Q: The target is a T9SS type A sorting domain-containing protein from an Ignavibacteriales bacterium.

Target sequence: MFNSSTIIEYALLKEGVVTLNLYDITGRLVKQLVNEQKPMGRHKTTIESGNLASGVYIYSLRVDDININKKLVILK

Starting nanobody: DVQLVESGGGLVQPGGSLRLSCAASESIANAIRMAWYRQGPGEQRELVAVILSDGDTIYADSVKGRFTISRDNAKNMVYLLMSNLRPEDTAVYYCNRSRDGPWGQGTQVTVSS

A model of the two together, with the target as the first chain:
């Protein structure tokens, strides 16, 4: 049985359109997690790993002109 | 439309070292990742090393501790330093921004006594 999940937290200094995408290690888009306007403050997004194979992924967070790419390891 | 040109390959004896270079025609600073792949005779391309925009790296187990990926964003260059080379490292090496392409022509590395 598969039950793991990962929480991505971020904070906005002002409201803005947030894009959060998950890519596999080959650079292919796996899933769009967020694509909407978010208010100022702290936010959480849960990545449910039920349909994802174990491995290394990359999440990409973009708000306005800021782009952050981070490694994410999924273990099952 | 990014163009990638690999160089630095050659013939080297076991235990030797080579430094591969990859010149990109456009900025790599915001790429999701940059990677090196290799393809041996009759084999599929396999991922060798990955470098993320924050400098974090990921290596295939077969090269961990022997290969080092690095990048120079100002020059739009990605490097692969290969040390303690083995015959099984013989392959065409490719620099890559996304597996869907584009791909360069690669650079041949041959490790033979």
């Amino acid at each position: 049985m598969f039950n793991s999940s990962t929480i991505i937290e971020y904070a906005l200094l002002k409201e803005g359109v947030v894009t959060l995408n998950l890519y596999d290690i080959t650079g292919r888009l796996v899933k769009q997690l967020v694509n909407e306007q978010k208010p100022m403050g702290r936010h959480k997004t849960t990545i449910e790993s039920g349909n994802l194979a174990s491995g290394v992924y990359i999440y990409s967070l973009r708000v306005d002109d800021i782009n952050i790419n981070k490694k994410l390891v999924i273990l099952k | 439309d990014v163009q990638l040109v690999e160089s630095g390959g050659g013939l080297v004896q076991p235990g030797g070292s080579l430094r591969l270079s990859c010149a990109a025609s456009e900025s790599i600073a915001n790429a999701i990742r940059m990677a090196w792949y290799r393809q041996g005779p009759g084999e599929q391309r396999e991922l060798v090393a990955v470098i993320l925009s924050d400098g974090d790296t990921i290596y295939a187990d077969s090269v961990k501790g022997r290969f080092t990926i690095s990048r120079d964003n100002a020059k739009n260059m990605v490097y692969l330093l290969m040390s303690n080379l083995r015959p099984e490292d013989t392959a065409v090496y490719y620099c890559n921004r996304s597996r869907d392409g584009p791909w360069g022509q690669g650079t041949q590395v041959t490790v033979s006594s």

A: Every structure and effect on binding described here is a computational prediction, not a measurement.

Q: With residues numbered sequentially along each chain, the first trial changes the binder's arginine 33 to glutamine. What happens?

A: Arg33, in CDR1, hydrogen-bonds to the backbone of target Ile25 and Thr26 and rests against target Thr26 and Ile58. The mutation ranks worse and is dropped. The model cannot place the variant confidently, perhaps because glutamine lacks arginine's reach and array of hydrogen-bond donors.

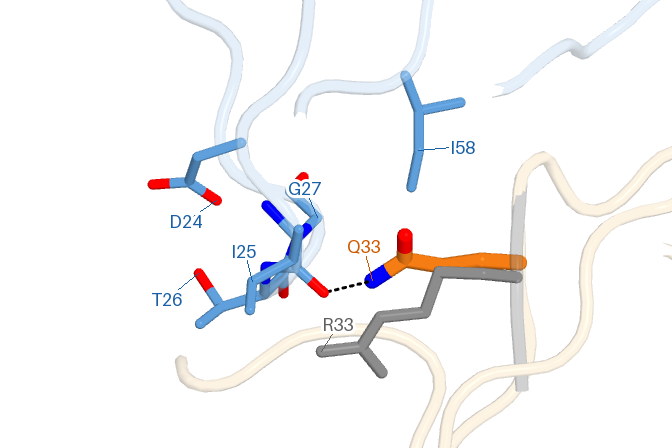
Arginine 33 (gray) to glutamine (orange), with target Ile25, Thr26 and Ile58 in blue. In every panel, a dashed line is a polar contact in that particular model; the text goes by what most predictions agree on, which may be fewer bonds.

Q: What about alanine 31 to aspartate, leucine 52 to lysine and aspartate 54 to asparagine together?

A: Ala31 in CDR1 grazes target Asn69. In CDR2, Leu52 lies against target Ile58, Lys70 and Lys71, and Asp54 forms a salt bridge with Lys70. The combination is predicted to be deleterious. No reliable pose emerges. A new lysine beside the target's lysines may be repelled, but no single mutation can be blamed.

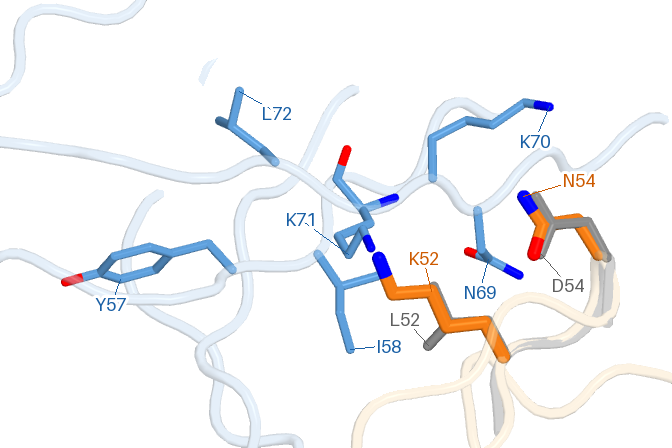
Leucine 52 to lysine and aspartate 54 to asparagine, overlaid on the earlier pose near target Ile58, Lys70 and Lys71.

Q: And aspartate 56 to serine?

A: This CDR2 residue only brushes target Lys71. The mutation is predicted to be neutral, so the starting design stays. Serine makes equally slight contact, and binder Asp54 loses its salt bridge to target Lys70 at no evident cost.

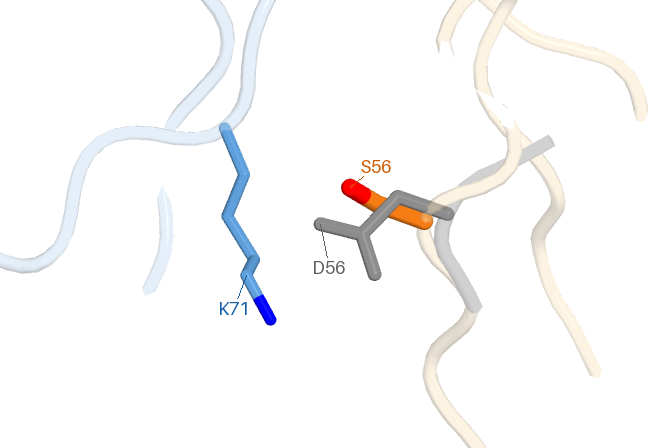
Aspartate 56 to serine, beside target Lys71.

Q: How does arginine 33 to phenylalanine fare?

A: It removes the side chain that bonds to the target backbone at Ile25 and Thr26. By the model, the variant is less likely to bind. Its placement is uncertain; a phenyl ring offers bulk but cannot donate those hydrogen bonds, which probably matters.

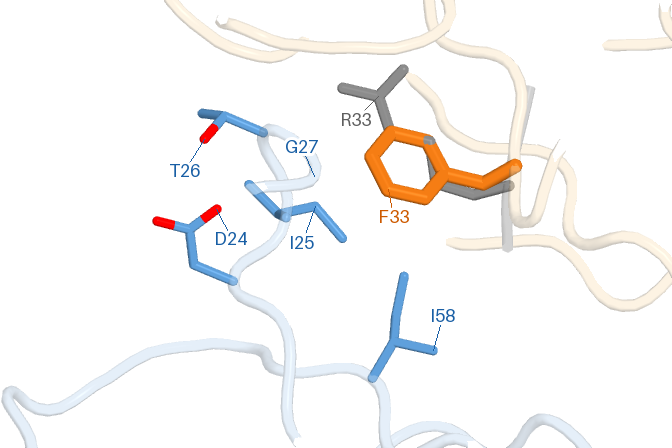
Arginine 33 to phenylalanine, near target Ile25, Thr26 and Ile58.

Q: What does leucine 52 to valine do?

A: Leu52 sits against target Ile58, Lys70 and Lys71. Valine ranks better, giving a new best design so far. It contacts target Ile58, Asn69 and Lys70, while binder Asp54 gains packing against Lys70 and binder Asp56 bonds to the backbone of Lys71. Binder Val50 and Ile58 ease away from target Ile25. The shorter side chain may let CDR2 settle closer to the target strand.

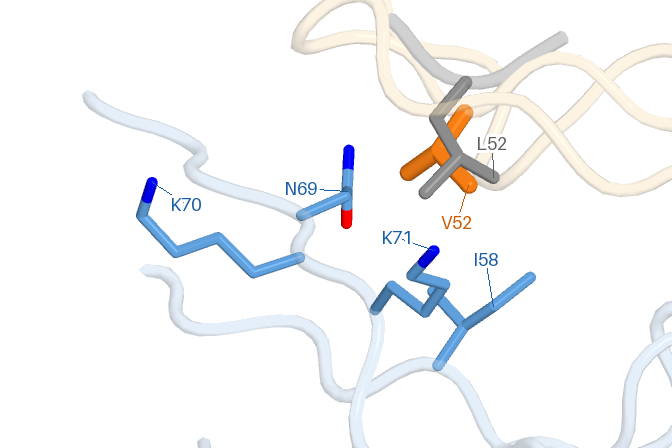
Leucine 52 to valine, among target Ile58, Asn69, Lys70 and Lys71.

Q: With Val52 carried forward, what about isoleucine 32 to valine?

A: Ile32 in CDR1 leans on target Tyr23 and Ile58. The variant ranks about the same and is not kept. Valine preserves both hydrophobic contacts, which seems sufficient, and the backbone of binder Ala31 gains a hydrogen bond to target Asn69.

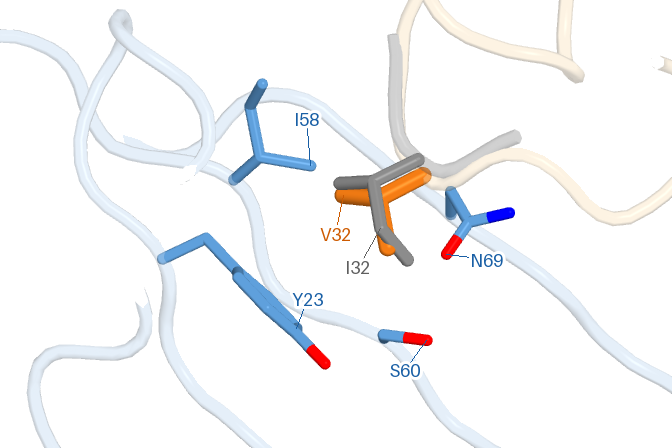
Isoleucine 32 to valine, with target Tyr23, Ile58 and Asn69.

Q: And asparagine 30 to serine?

A: Asn30 in CDR1 skims target Asn67 and Asn69. The prediction is neutral, and asparagine stays. Serine only grazes Asn67, suggesting that little is at stake here.

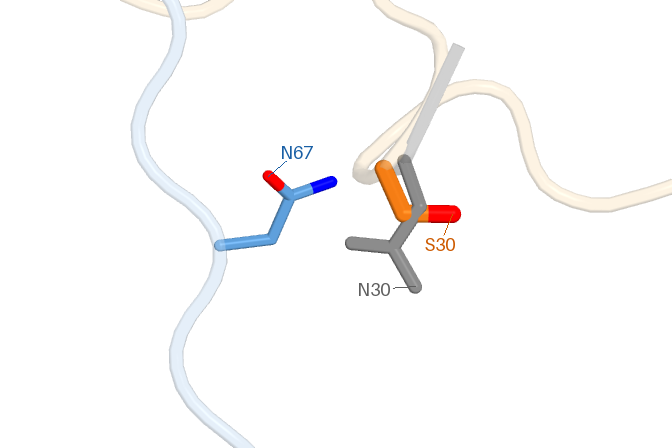
Asparagine 30 to serine, near target Asn67.

Q: The next trial combines asparagine 30 to arginine, arginine 33 to leucine and isoleucine 58 to methionine. What follows?

A: Asn30 is peripheral, Arg33 holds the target loop at Ile25 and Thr26, and the binder's own Ile58, in CDR2, meets target Val56 and Lys71. This variant ranks far worse. It has no dependable pose. Losing Arg33 is a plausible cause, though the other mutations may contribute.

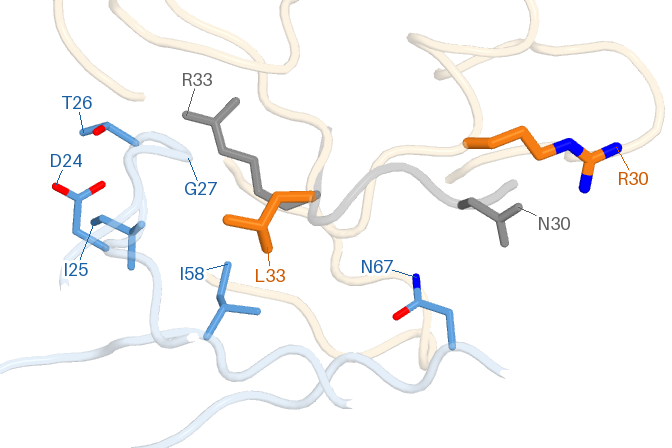
Arginine 33 to leucine and asparagine 30 to arginine, overlaid on the earlier pose near target Ile25, Thr26 and Asn67.

Q: What about arginine 33 to alanine, valine 50 to phenylalanine and serine 53 to glycine?

A: Arg33 bonds to that same loop; in CDR2, Val50 scarcely reaches target Ile25 and Ser53 hydrogen-bonds to target Asn69. The set is predicted to be strongly deleterious. The model finds no convincing placement. Removing both hydrogen-bonding side chains could be responsible, as could phenylalanine's bulk.

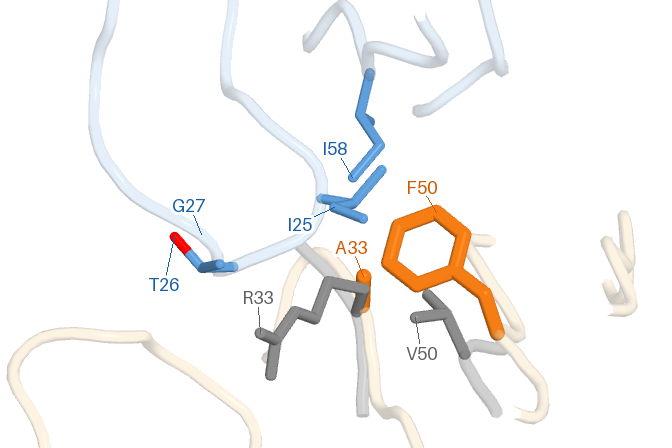
Arginine 33 to alanine and valine 50 to phenylalanine, with target Ile25, Thr26 and Ile58.

Q: And threonine 57 to glutamine, serine 98 to aspartate and aspartate 100 to alanine?

A: Thr57 in CDR2 brushes target Lys71. In CDR3, Ser98 skims target Thr26 and Gly27, and Asp100 forms a salt bridge with target Arg28. The ranking hardly moves, and none is kept. Gln57 and Asp98 remain marginal, while Ala100 has no stable contact. The bridge may be dispensable, or the effects may cancel.

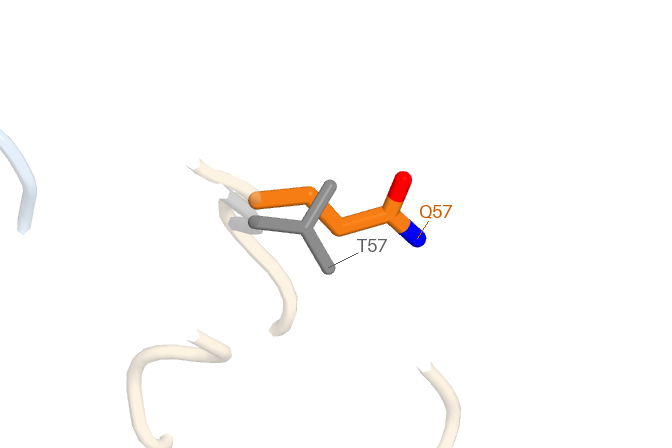
Threonine 57 to glutamine, with no target residue close enough to draw.

Q: What does aspartate 100 to glutamate do?

A: It lengthens the side chain paired with target Arg28. The mutation is predicted to be neutral and is left behind. Glutamate keeps the charge but makes no lasting target contact, suggesting the pairing adds little.

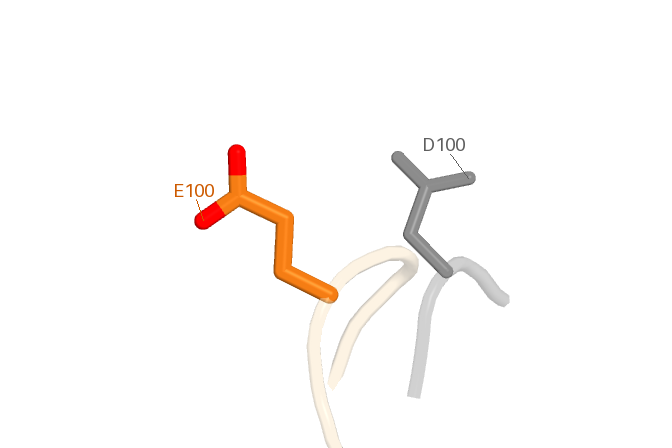
Aspartate 100 to glutamate, with the old binder overlaid on the new pose and no target residue close enough to draw.

Q: And aspartate 100 to alanine alone?

A: This removes the charge facing target Arg28. It ranks about level, so Asp100 stays. Alanine has no steady partner, while the backbone of binder Ala31 gains a hydrogen bond to target Asn69. The salt bridge again looks optional, perhaps because water competes well for its charges.

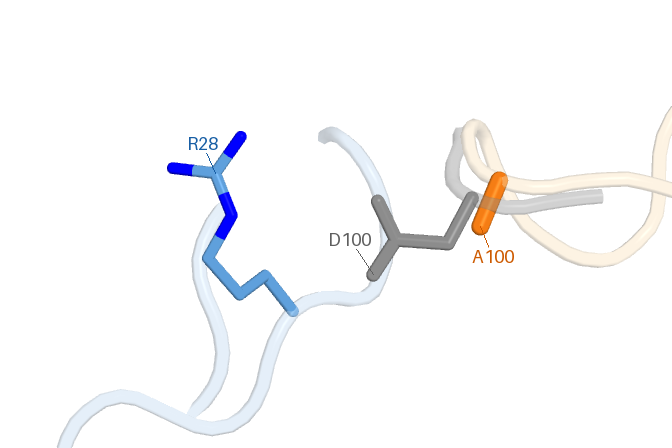
Aspartate 100 to alanine, near target Arg28.

Q: How does arginine 99 to proline fare?

A: Arg99 in CDR3 rests on target Thr26 and shares a backbone-to-backbone hydrogen bond with it, but sits near the like-charged target Arg28. Proline ranks far better and joins the best design so far. The hydrogen bond goes, and the ring nestles against target Thr26, Gly27 and Arg28. Relief of repulsion, a closer fit and a stiffer CDR3 could all help.

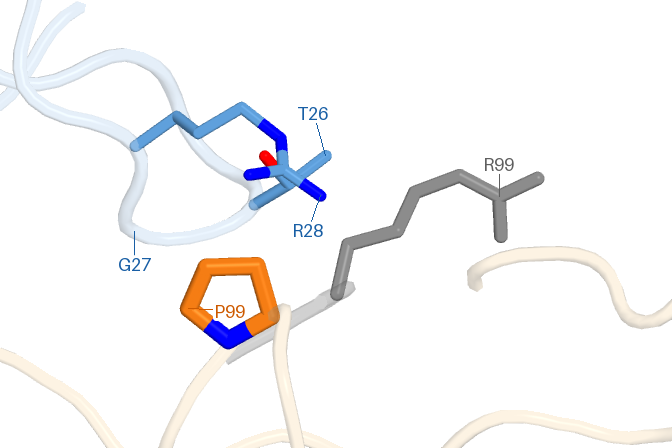
Arginine 99 to proline, beside target Thr26, Gly27 and Arg28.

Q: Building on Val52 and Pro99, what about aspartate 54 to tyrosine?

A: Asp54 now lies against target Asn69 and Lys70. By the model, the variant is about as likely to bind, and it is not adopted. Tyrosine contacts target Ile68 instead, while binder Ala31 and Ser53 gain hydrogen bonds with target Asn69. The exchange seems roughly even.

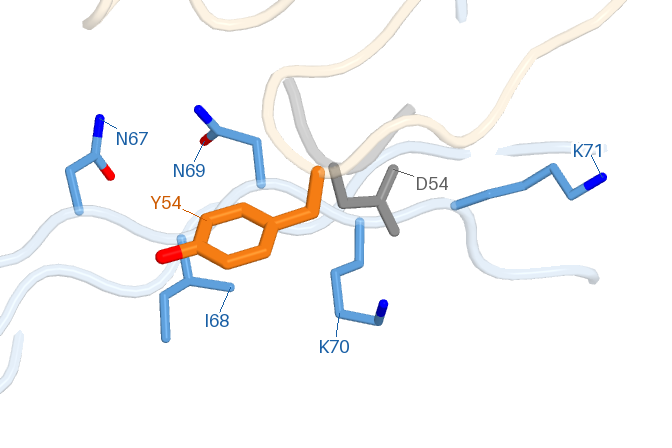
Aspartate 54 to tyrosine, along target Ile68, Asn69 and Lys70.

Q: And proline 99 to serine?

A: Pro99 spans target Thr26, Gly27 and Arg28. Serine is predicted to be strongly deleterious. It touches Thr26, restores the backbone hydrogen bond and adds another from its side chain, but the broader packing disappears, as does binder Thr57's backbone bond to target Lys71. Serine is also uncharged, so removing repulsion seems insufficient to explain proline's advantage.

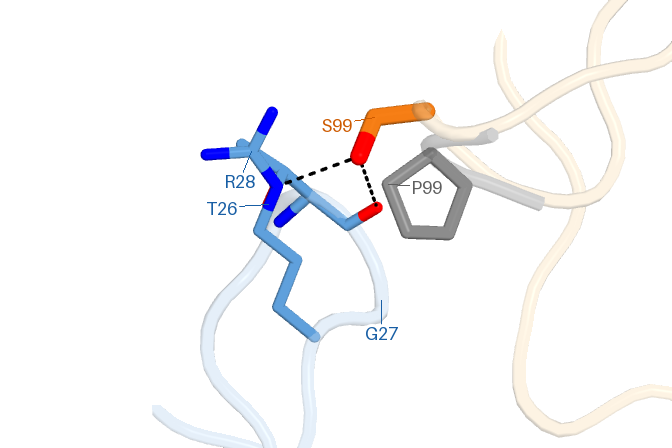
Proline 99 to serine, with target Thr26, Gly27 and Arg28.

Q: What about proline 99 to tyrosine?

A: This puts a large aromatic group where proline lines the same target loop. It ranks far worse, so proline stays. Tyrosine contacts target Thr26 and bonds to it backbone to backbone, and binder Val50 and Ile58 return to target Ile25. Proline's shape or rigidity probably counts for more than bulk or that hydrogen bond.

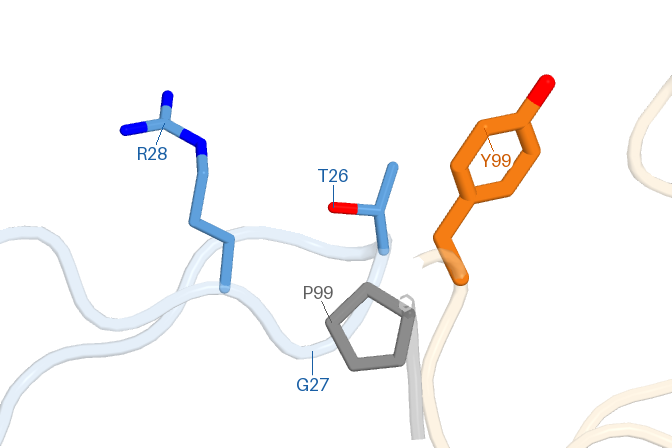
Proline 99 to tyrosine, near target Thr26, Gly27 and Arg28.

Q: What comes of isoleucine 32 to phenylalanine, arginine 33 to tyrosine and aspartate 56 to glutamate?

A: Ile32 contacts target Tyr23, Ile58 and Asn69, Arg33 bonds to the target loop, and Asp56 rests on target Lys71 and bonds to its backbone. The model makes this variant much less likely to bind. No trustworthy pose results. That fits the other Arg33 replacements, although crowding by the new rings may also play a part.

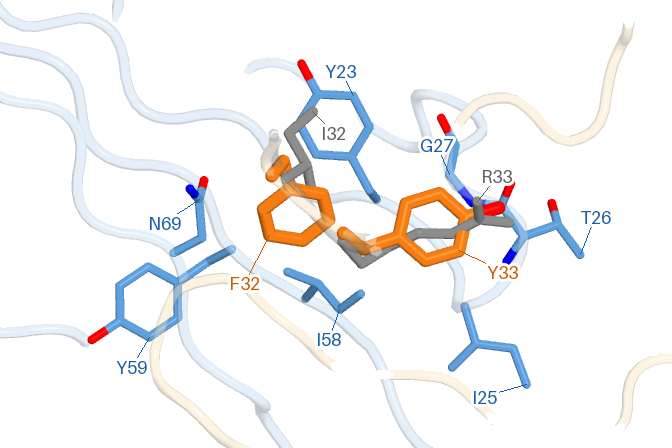
Isoleucine 32 to phenylalanine and arginine 33 to tyrosine, overlaid on the earlier pose near target Tyr23, Thr26 and Ile58.

Q: And isoleucine 32 to leucine, serine 53 to threonine and aspartate 56 to serine?

A: Ile32 and Asp56 start with those same contacts, and Ser53 hydrogen-bonds to target Asn69. The combination is predicted to be beneficial, and all three are kept. Leu32 and Thr53 retain their predecessors' partners. Ser56 touches target Lys71 without the hydrogen bond, and binder Asn30 loses a backbone bond to target Asn67. These contacts do not explain the gain, and no single mutation can take the credit.

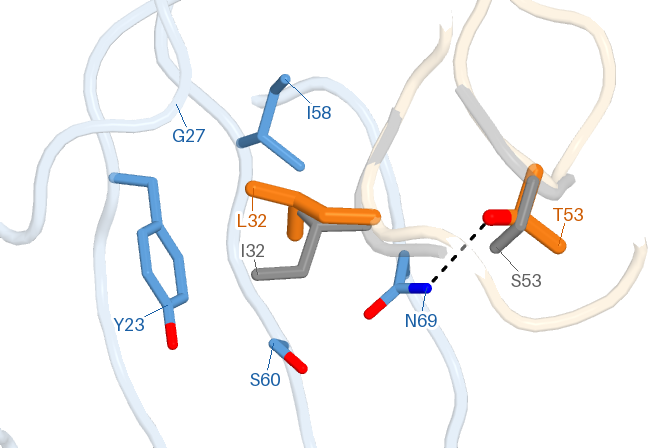
Isoleucine 32 to leucine and serine 53 to threonine, with target Tyr23, Ile58 and Asn69.

Q: From there, what does arginine 33 to serine do?

A: Arg33 still bonds to the backbone of target Ile25 and Thr26 and lies against target Thr26 and Ile58. Serine ranks far worse and is discarded. It merely grazes target Ile58. Binder Pro99 leaves target Thr26 and Arg28 for Tyr23, and binder Asp100 loses its salt bridge, although binder Ala31 gains a backbone bond to target Asn69. Arg33 thus appears to help position CDR3 as well.

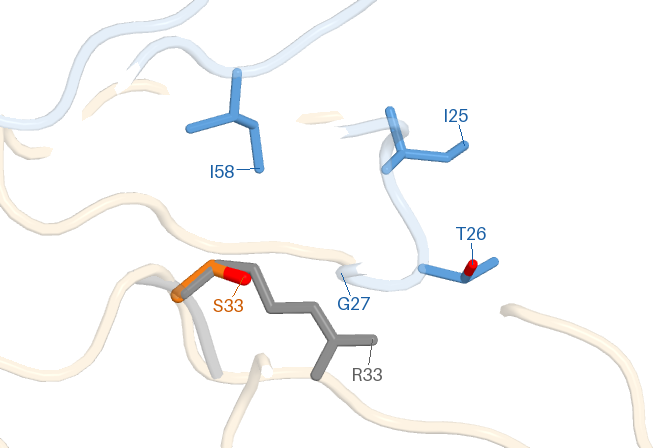
Arginine 33 to serine, near target Ile25, Thr26 and Ile58.

Q: Which design is best overall?

A: It carries isoleucine 32 to leucine, leucine 52 to valine, serine 53 to threonine, aspartate 56 to serine and arginine 99 to proline. It ranks far better than the start, with a confidently predicted interface.

Final sequence: DVQLVESGGGLVQPGGSLRLSCAASESIANALRMAWYRQGPGEQRELVAVIVTDGSTIYADSVKGRFTISRDNAKNMVYLLMSNLRPEDTAVYYCNRSPDGPWGQGTQVTVSS

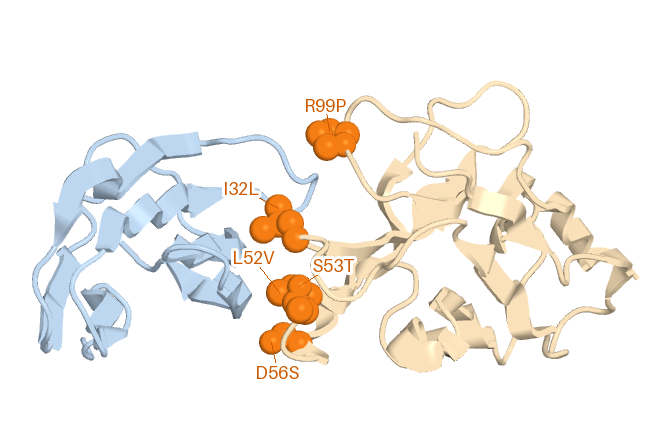
The final complex, with the target pale blue, the binder pale orange and side chains that differ from the start as orange spheres.

Q: What does this target want from a binder?

A: At the target loop from Ile25 to Arg28, the predictions favor binder Arg33 for backbone hydrogen bonds and Pro99 for compact packing. Against the target's strands, they favor aliphatic side chains at binder positions 32 and 52, both meeting target Ile58, with valine preferred to leucine at 52. Leu32 is favored as part of a set with Thr53, which hydrogen-bonds to target Asn69, and Ser56 beside target Lys71.

The binder's acidic residues at 54 and 100 look replaceable. The predictions argue most clearly against giving up Arg33, since every variant lacking it ranks worse, and against trading Pro99 for arginine, serine or tyrosine, even though each offers a hydrogen bond that proline does not make.